Q: The target is RPABC3, a subunit of DNA-directed RNA polymerases I, II and III, from Chlamydomonadales.

Target sequence: MARSQPILFEDVFDVVDKDPDGKKFDSVSRFVCHSDLYEMDLHIDLNTELFPLQRNDKFSLVLAWTLNLDATPGSEKYDAEFPAISGRRTLMDNYDYVMYGKVFKYKDNNMKVEVYISFGGLLMKLAGDPAKLEPIEVDSNVYLLLKKL

Starting minibinder: DEDDEFDELDEELGHAGRALKAALITLLKLLPEVDPEAARALRQAIAEAIALGNYEKIVESVKSFVSFFGEDDERLNKALDRAVEEIRRER

Structure prediction before any mutation:
């Protein structure tokens, strides 16, 4: 599935709350986040040893269908194997943390959409304007890229 | 029936795997009553964790899904506690 660009969704979020229902995991916390720009609501489970976040932190979030800047499907085997492999630029170059996951649920509530993604069993829910979320397809695989601001 | 994904778990865990398998099967039978799409996603996450030999990932996945989709369901939370206990009992 080819697209003109790798990015499906991009926004900046503020952390509103951390573990609002109490801590349920050893190294994973649930964050409630909100984007004022697009009025998106985000609930996301993150390993805080790998991507530390606290209440009131701000971070950039991207969902992409490929890490390749030219919007082609990836082939990590070819790139990792061959000479001068270093030097190839990808979307990861501008971010602090990356997860790979699958969109498993899309809930439509009239004027609002909720998209659910699992990153190896850790959940993310993104809710807001259907127009902003429309490019994200059920059963598709996506990369989540995060950068603390 | 839902045990094809758990036959590998049972064989890998031996006797203790039966109690864990029973707890996970209970979760996977209850979760579709609340959210069938979440149940399918959880099954896939568990299968992937077993393929990688990462049993702590199973605990994280069930905790994540139950807390997100079944926070008020007493049966789901009891089954979750049982599964966590059984994995930790192998320690």
């Amino acid at each position: 599935m080819a697209r003109s660009q790798p990015i499906l969704f991009e926004d900046v979020f503020d952390v509103v709350d951390k573990d609002p229902d109490g801590k349920k995991f050893d190294s994973v916390s649930r964050f409630v986040c909100h984007s004022d720009l697009y009025e998106m609501d985000l609930h996301i489970d993150l390993n805080t040893e790998l991507f530390p976040l606290q209440r009131n932190d701000k971070f950039s979030l991207v969902l992409a269908w490929t890490l390749n800047l030219d919007a082609t499907p990836g082939s990590e085997k070819y790139d990792a194997e061959f000479p001068a492999i270093s030097g190839r630029r990808t979307l990861m170059d501008n971010y602090d943390y990356v997860m790979y996951g699958k969109v498993f649920k899309y809930k439509d509530n009239n004027m609002k959409v909720e998209v659910y993604i699992s990153f190896g069993g850790l959940l993310m829910k993104l809710a807001g304007d259907p127009a902003k979320l429309e490019p994200i397809e059920v059963d598709s695989n996506v990369y989540l890229l995060l950068k603390k601001l | 029936d839902e045990d094809d994904e758990f036959d590998e778990l049972d064989e890998e865990l031996g006797h203790a795997g039966r109690a864990l398998k029973a707890a996970l099967i209970t979760l996977l039978k209850l979760l579709p009553e609340v959210d069938p799409e979440a149940a399918r996603a959880l099954r896939q996450a568990i299968a992937e964790a077993i393929a990688l030999g990462n049993y702590e990932k199973i605990v994280e996945s069930v905790k994540s899904f139950v807390s997100f989709f079944g926070e008020d369901d007493e049966r789901l939370n009891k089954a979750l506690d049982r599964a966590v206990e059984e994995i930790r009992r192998e320690r």

A: All structures and outcomes here are computed, not measured, with each effect inferred by comparing predicted interfaces.

Q: The first binder mutant is Asp35Asn + Lys57Val. Asp35, in a loop, forms a salt bridge with target Lys105, while Lys57 on helix 4 rests against target Gly120. What happens?

A: The modelled interface deteriorates sharply, and no reliable binding pose emerges. Neutral asparagine cannot keep the salt bridge, but either mutation could be responsible.

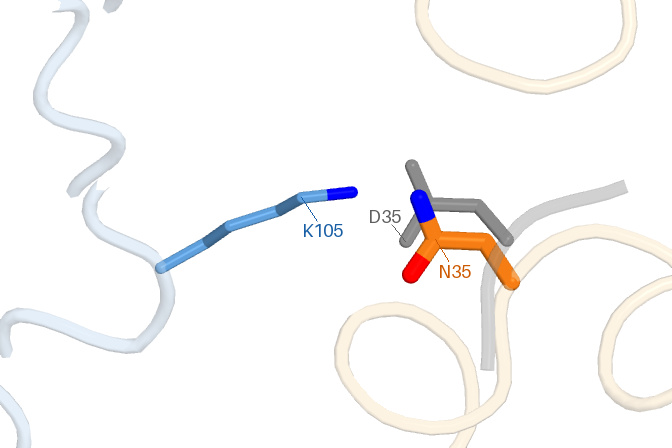
Asp35Asn beside target Lys105, with the old side chain gray, the new one orange and target residues blue. Each close-up shows one of several predicted models, with close polar atoms joined by dashes; some don't hold up in repeat predictions, and the text doesn't count them.

Q: What about Ala38Trp + Lys57Asn? Ala38 on helix 3 grazes target Phe104, and Lys57 meets target Gly120.

A: This is predicted to be very damaging, again leaving the pose uncertain. Tryptophan may be too bulky, or the long lysine may matter.

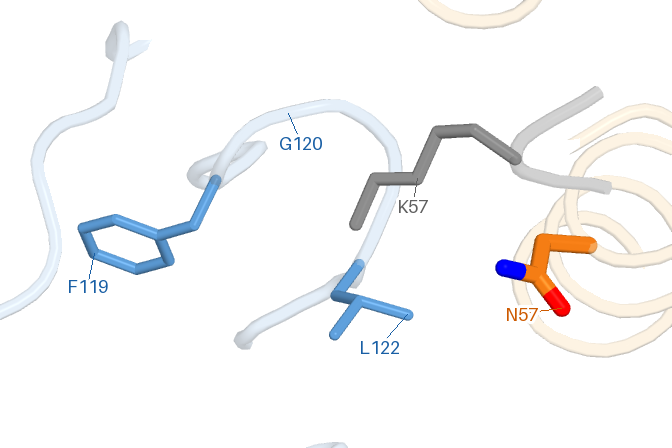
Lys57Asn, laid onto the earlier design's pose, near target Phe119, Gly120 and Leu122.

Q: And Ala45Ser + Phe69Trp? Ala45 on helix 3 skims target Gly120 and Gly121. Phe69 on helix 4 lies against target Phe104, Tyr116 and Leu123.

A: It underperforms in silico. Trp69 keeps the same partners, and both Ser45 and binder Phe65 now reach target Ser118, the serine only faintly. The larger ring may fit less well, though the contacts give no clear explanation.

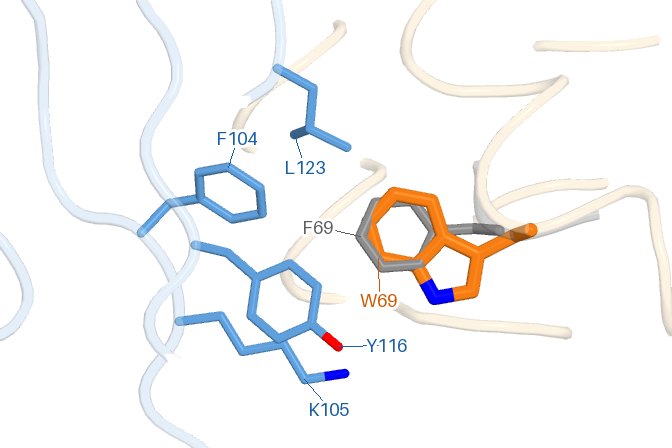
Phe69Trp with target Phe104, Lys105, Tyr116 and Leu123.

Q: Next is Lys63Arg + Phe68Met, on helix 4. Lys63 touches target Lys24 and Phe25, hydrogen-bonding to the former's backbone. Phe68 contacts target Arg30, His43, Leu123 and Lys125.

A: Predicted affinity increases, and this becomes the incumbent. Arg63 keeps both neighbours without the hydrogen bond, while Met68 exchanges target His43 for Tyr116. Flexible methionine may settle better than a rigid ring, but the credit cannot be divided.

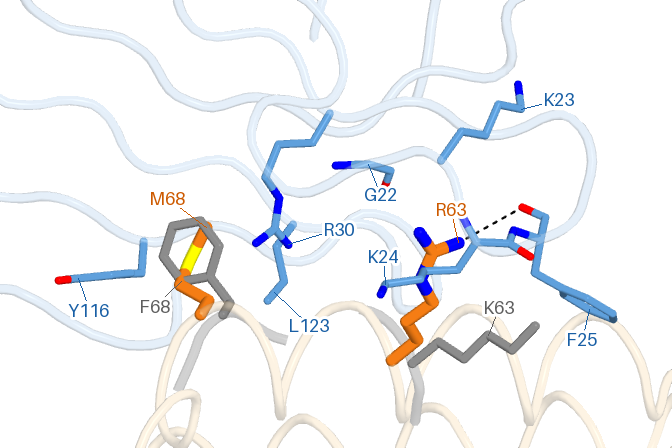
Phe68Met and Lys63Arg, with target residues including Lys24, Phe25, Arg30, Tyr116 and Leu123.

Q: How does Ser64Leu fare? This helix 4 serine hydrogen-bonds to target Asp45, touches target Leu123 and bonds through its backbone to target Arg30.

A: The modelled interface improves, so Leu64 is carried forward. It keeps the backbone bond and nestles against target Phe25, Val28, Asp45 and Leu122. Burying a hydrophobic side chain probably outweighs losing the serine's hydrogen bond and some contacts elsewhere.

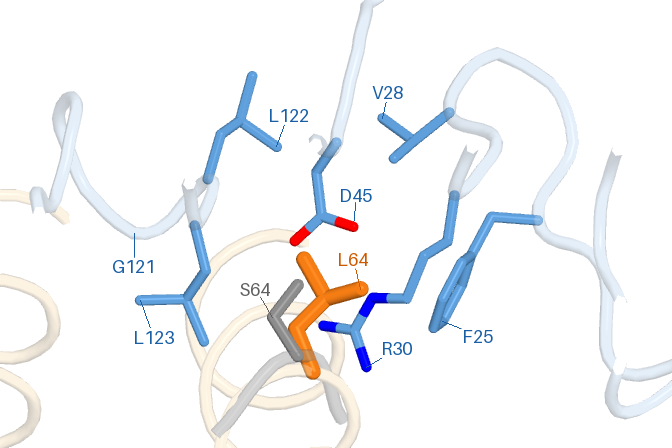
Ser64Leu among target residues including Phe25, Val28, Arg30, Asp45 and Leu122.

Q: On helix 3, what of Ala41Val + Glu48Asp? Ala41 sits against target Phe104, and Glu48 just reaches target Gly120.

A: Predicted affinity decreases. Val41 still meets target Phe104, but Asp48 has no lasting contact, and binder Glu37 loses target Lys105. Branched valine might nudge the helix away.

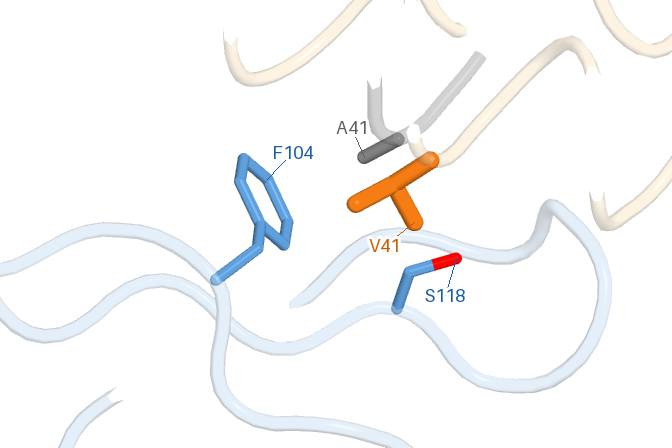
Ala41Val with target Phe104 and Ser118.

Q: Glu56Arg reverses a helix 4 charge that has no stable target partner. Does it matter?

A: It is predicted to be tolerated, without gain, so the incumbent stays. Arg56 finds no partner either, which probably explains the indifference.

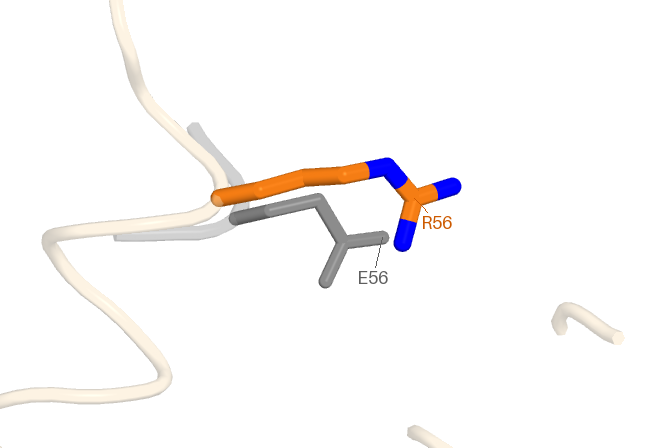
Glu56Arg, with no target residue close enough to be drawn.

Q: Then Val62Ala + Arg63Gln? On helix 4, Val62 makes no regular target contact, and Arg63 leans on target Phe25.

A: The mutant outperforms the incumbent in silico and replaces it. Gln63 retains target Phe25, binder Leu64 loses it, and Ala62 stays clear of the target. The contacts do not explain the gain. Removing positive charge near target Lys23 and Lys24 might help, as might alanine's preference for helices.

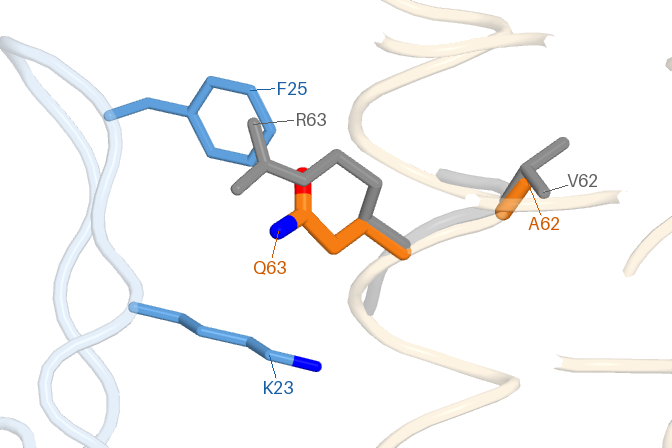
Arg63Gln and Val62Ala with target Lys23 and Phe25.

Q: What does Glu60Val do? This helix 4 glutamate lies against target Phe25 and Val28.

A: Predicted affinity is essentially unchanged, and Glu60 stays. Valine keeps both partners, and binder Val84 and Ile87 now touch target Phe25. The acidic group seems dispensable here.

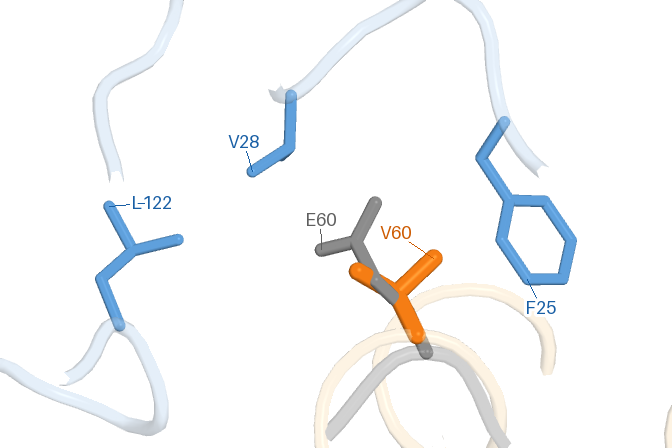
Glu60Val with target Phe25, Val28 and Leu122.

Q: Consider Gln44Lys + Phe69Tyr. Gln44 on helix 3 brushes target Lys102, and Phe69 now contacts target Phe104 and Tyr116.

A: The modelled interface deteriorates greatly. Tyr69 keeps those partners and binder Glu37 gains target Phe104, but Lys44 brings positive charge close to target Lys102. Repulsion and a poorly accommodated hydroxyl could both contribute.

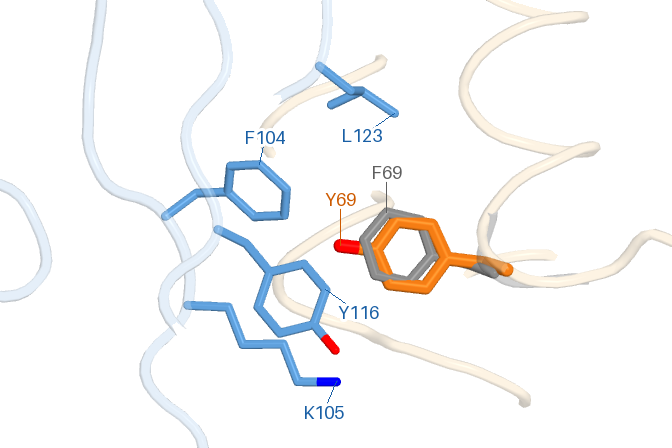
Phe69Tyr with target Phe104, Lys105, Tyr116 and Leu123.

Q: And Ala38Val + Ser61His? Ala38 lightly touches target Phe104, as Ser61 on helix 4 does target Gly120 and Gly121.

A: Predicted affinity falls steeply. His61 hydrogen-bonds to the backbone of target Gly120 and presses on Gly121, while Val38 grazes target Phe104 and Lys105. The binder shifts, and its Glu37 loses target Lys105, suggesting too little room for at least one larger side chain.

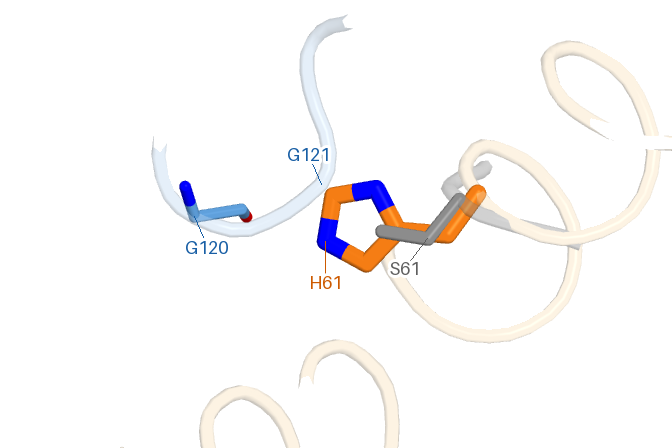
Ser61His with target Gly120 and Gly121.

Q: Asp35Asn + Phe69His alters the salt bridge to target Lys105 and the ring against target Phe104 and Tyr116. What follows?

A: Severe damage is predicted, with no dependable pose. Losing the charge pair and placing a polar ring on a hydrophobic patch are both plausible causes.

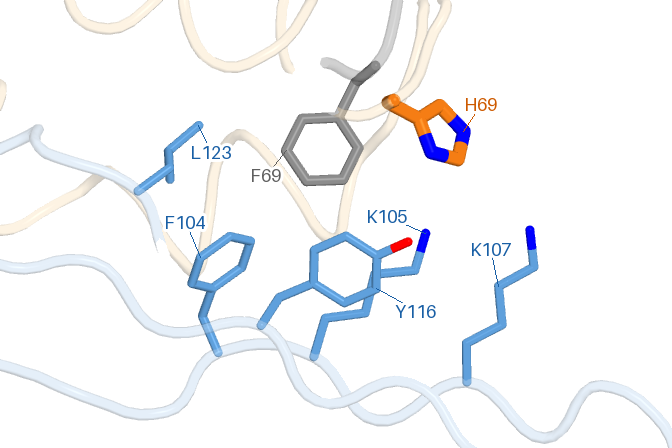
Phe69His, laid onto the earlier design's pose, near target Phe104, Lys105, Lys107, Tyr116 and Leu123.

Q: How about Gln44Lys + Phe65Tyr? Gln44 skirts target Lys102, and Phe65 on helix 4 covers target Gly121 and Leu123.

A: This underperforms the incumbent in silico. Tyr65 keeps its neighbours and adds a hydrogen bond to target Ser118, while Lys44 again approaches target Lys102. Repulsion, or the cost of burying a hydroxyl, may outweigh the new bond.

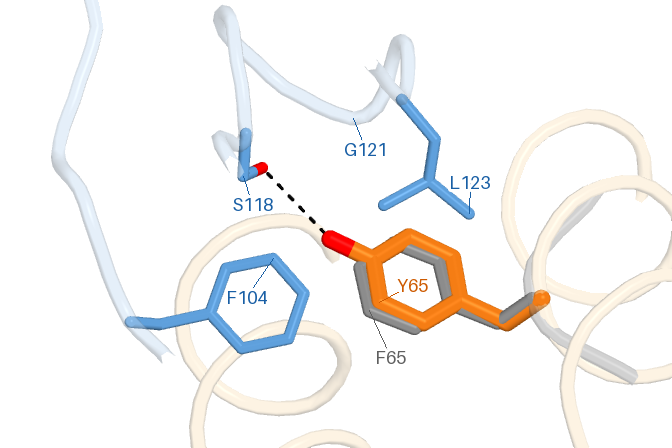
Phe65Tyr with target Phe104, Ser118, Gly121 and Leu123.

Q: What of Ala41Leu + Phe65Tyr, where Ala41 faces target Phe104 and Phe65 meets target Gly121 and Leu123?

A: The modelled interface deteriorates drastically, and the binder cannot be placed with confidence. Tyr65 allowed a pose in the previous mutant, so crowding by Leu41 is a suspect, perhaps compounded by the tyrosine.

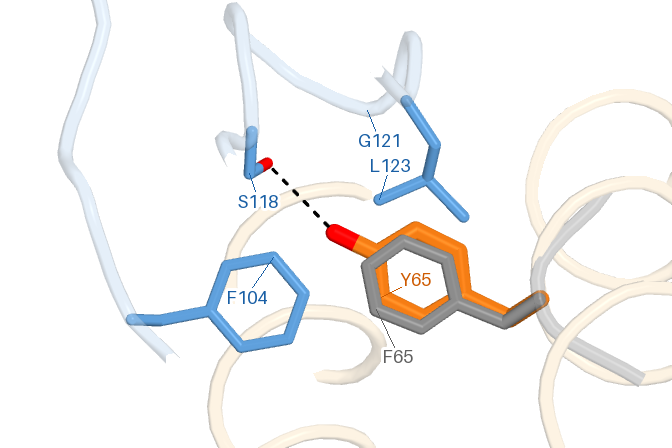
Phe65Tyr shown against target Phe104, Ser118, Gly121 and Leu123.

Q: Next comes Glu60Phe + Leu64Gln. Glu60 touches target Phe25 and Val28. Leu64 contacts target Asp45 and Leu122, with its backbone bonded to target Arg30.

A: Predicted affinity decreases markedly. Phe60 adds target Leu122. Gln64 keeps the backbone bond, hydrogen-bonds to target Asp45 and trades Leu122 for Leu123, while binder Phe65 moves from target Gly121 to Phe104. Like the earlier serine, glutamine may be too polar here, though the bulk of Phe60 could also hurt.

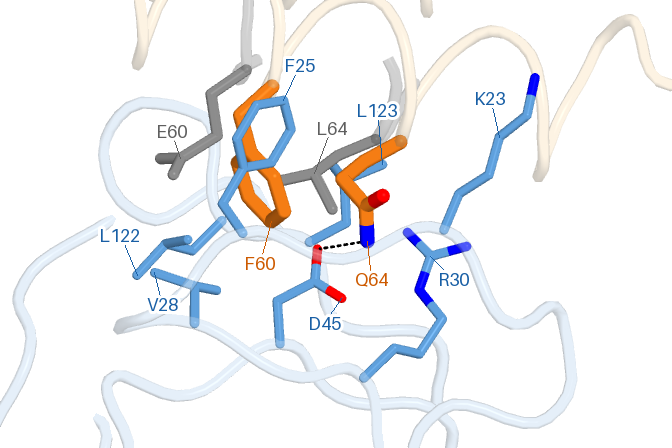
Leu64Gln and Glu60Phe, with target residues including Phe25, Val28, Arg30, Asp45 and Leu122.

Q: And Glu37Asn + Gln44Phe, on helix 3? Glu37 rests on target Lys105, and Gln44 has slight contact with target Lys102.

A: The pair is predicted to be damaging. Asn37 still touches target Lys105 and binder Leu64 regains target Phe25, but Phe44 finds no consistent partner. Removing negative charge near lysine, or leaving a hydrophobic ring exposed, may be the cost.

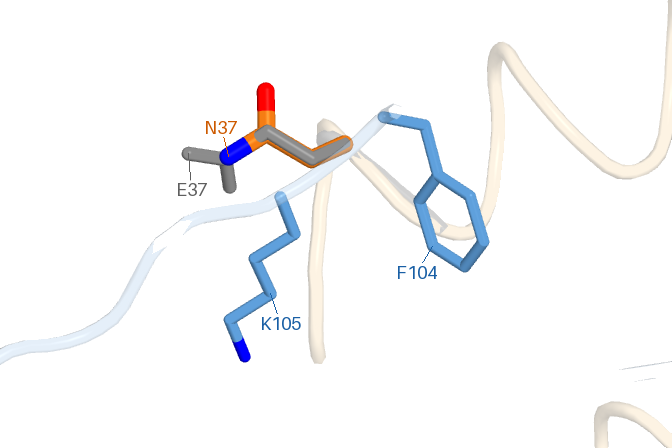
Glu37Asn with target Phe104 and Lys105.

Q: What about Glu11Arg + Glu60Val? Glu11 on helix 1 has no persistent target contact, and Glu60 meets target Phe25 and Val28.

A: The mutant performs about equally in silico, and the incumbent stays. Arg11 remains unengaged, and Val60 keeps only target Phe25. Since Glu60Val alone was neutral, Glu11Arg appears neutral too.

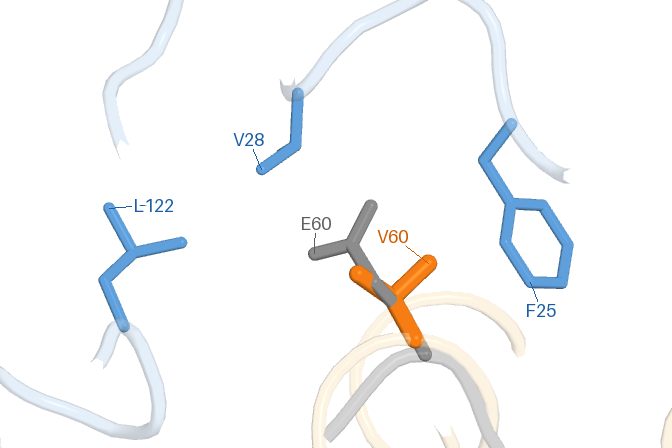
Glu60Val beside target Phe25, Val28 and Leu122.

Q: Which design is best overall?

A: The incumbent, which differs from the start by Val62Ala + Lys63Gln + Ser64Leu + Phe68Met. It far outperforms the start in silico, with a confidently predicted interface.

Final sequence: DEDDEFDELDEELGHAGRALKAALITLLKLLPEVDPEAARALRQAIAEAIALGNYEKIVESAQLFVSMFGEDDERLNKALDRAVEEIRRER

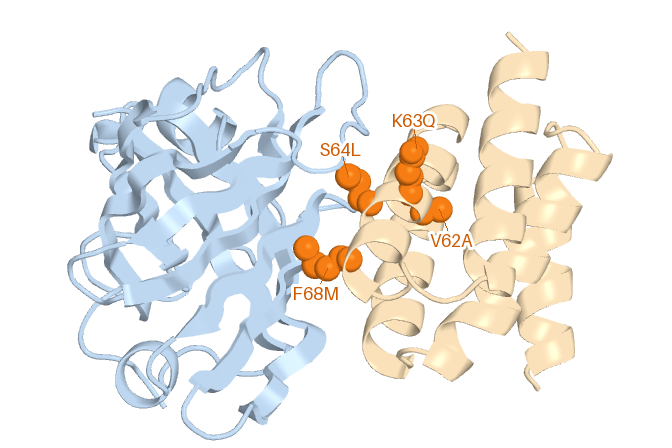
The final complex, with the target pale blue, the binder pale orange and side chains that differ from the start as orange spheres.

Q: What does this target want from a binder?

A: The predictions favor hydrophobic side chains on helix 4, laid across the target's strands. The clearest case is leucine at binder position 64, by target Leu122 and Asp45. Paired mutations also point to Phe65 over target Gly121 and Leu123, Phe69 against target Phe104 and Tyr116, and Met68 between target Arg30, Tyr116, Leu123 and Lys125.

Around this core, the best model keeps acidic Asp35 and Glu37 by target Lys105, neutral Gln63 on target Phe25, and hydrogen bonds from Lys57 to the backbone of target Gly120 and from Ser67 to target Arg30. Binder positions 11, 56 and 60 tolerate some change.

The predictions argue against enlarging binder Ala38, Ala41 or Ser61, placing positive charge near target Lys102, and trading hydrophobic packing for polar groups, even when a hydrogen bond appears. These warnings rest mostly on double mutants, so blame for any single residue remains tentative.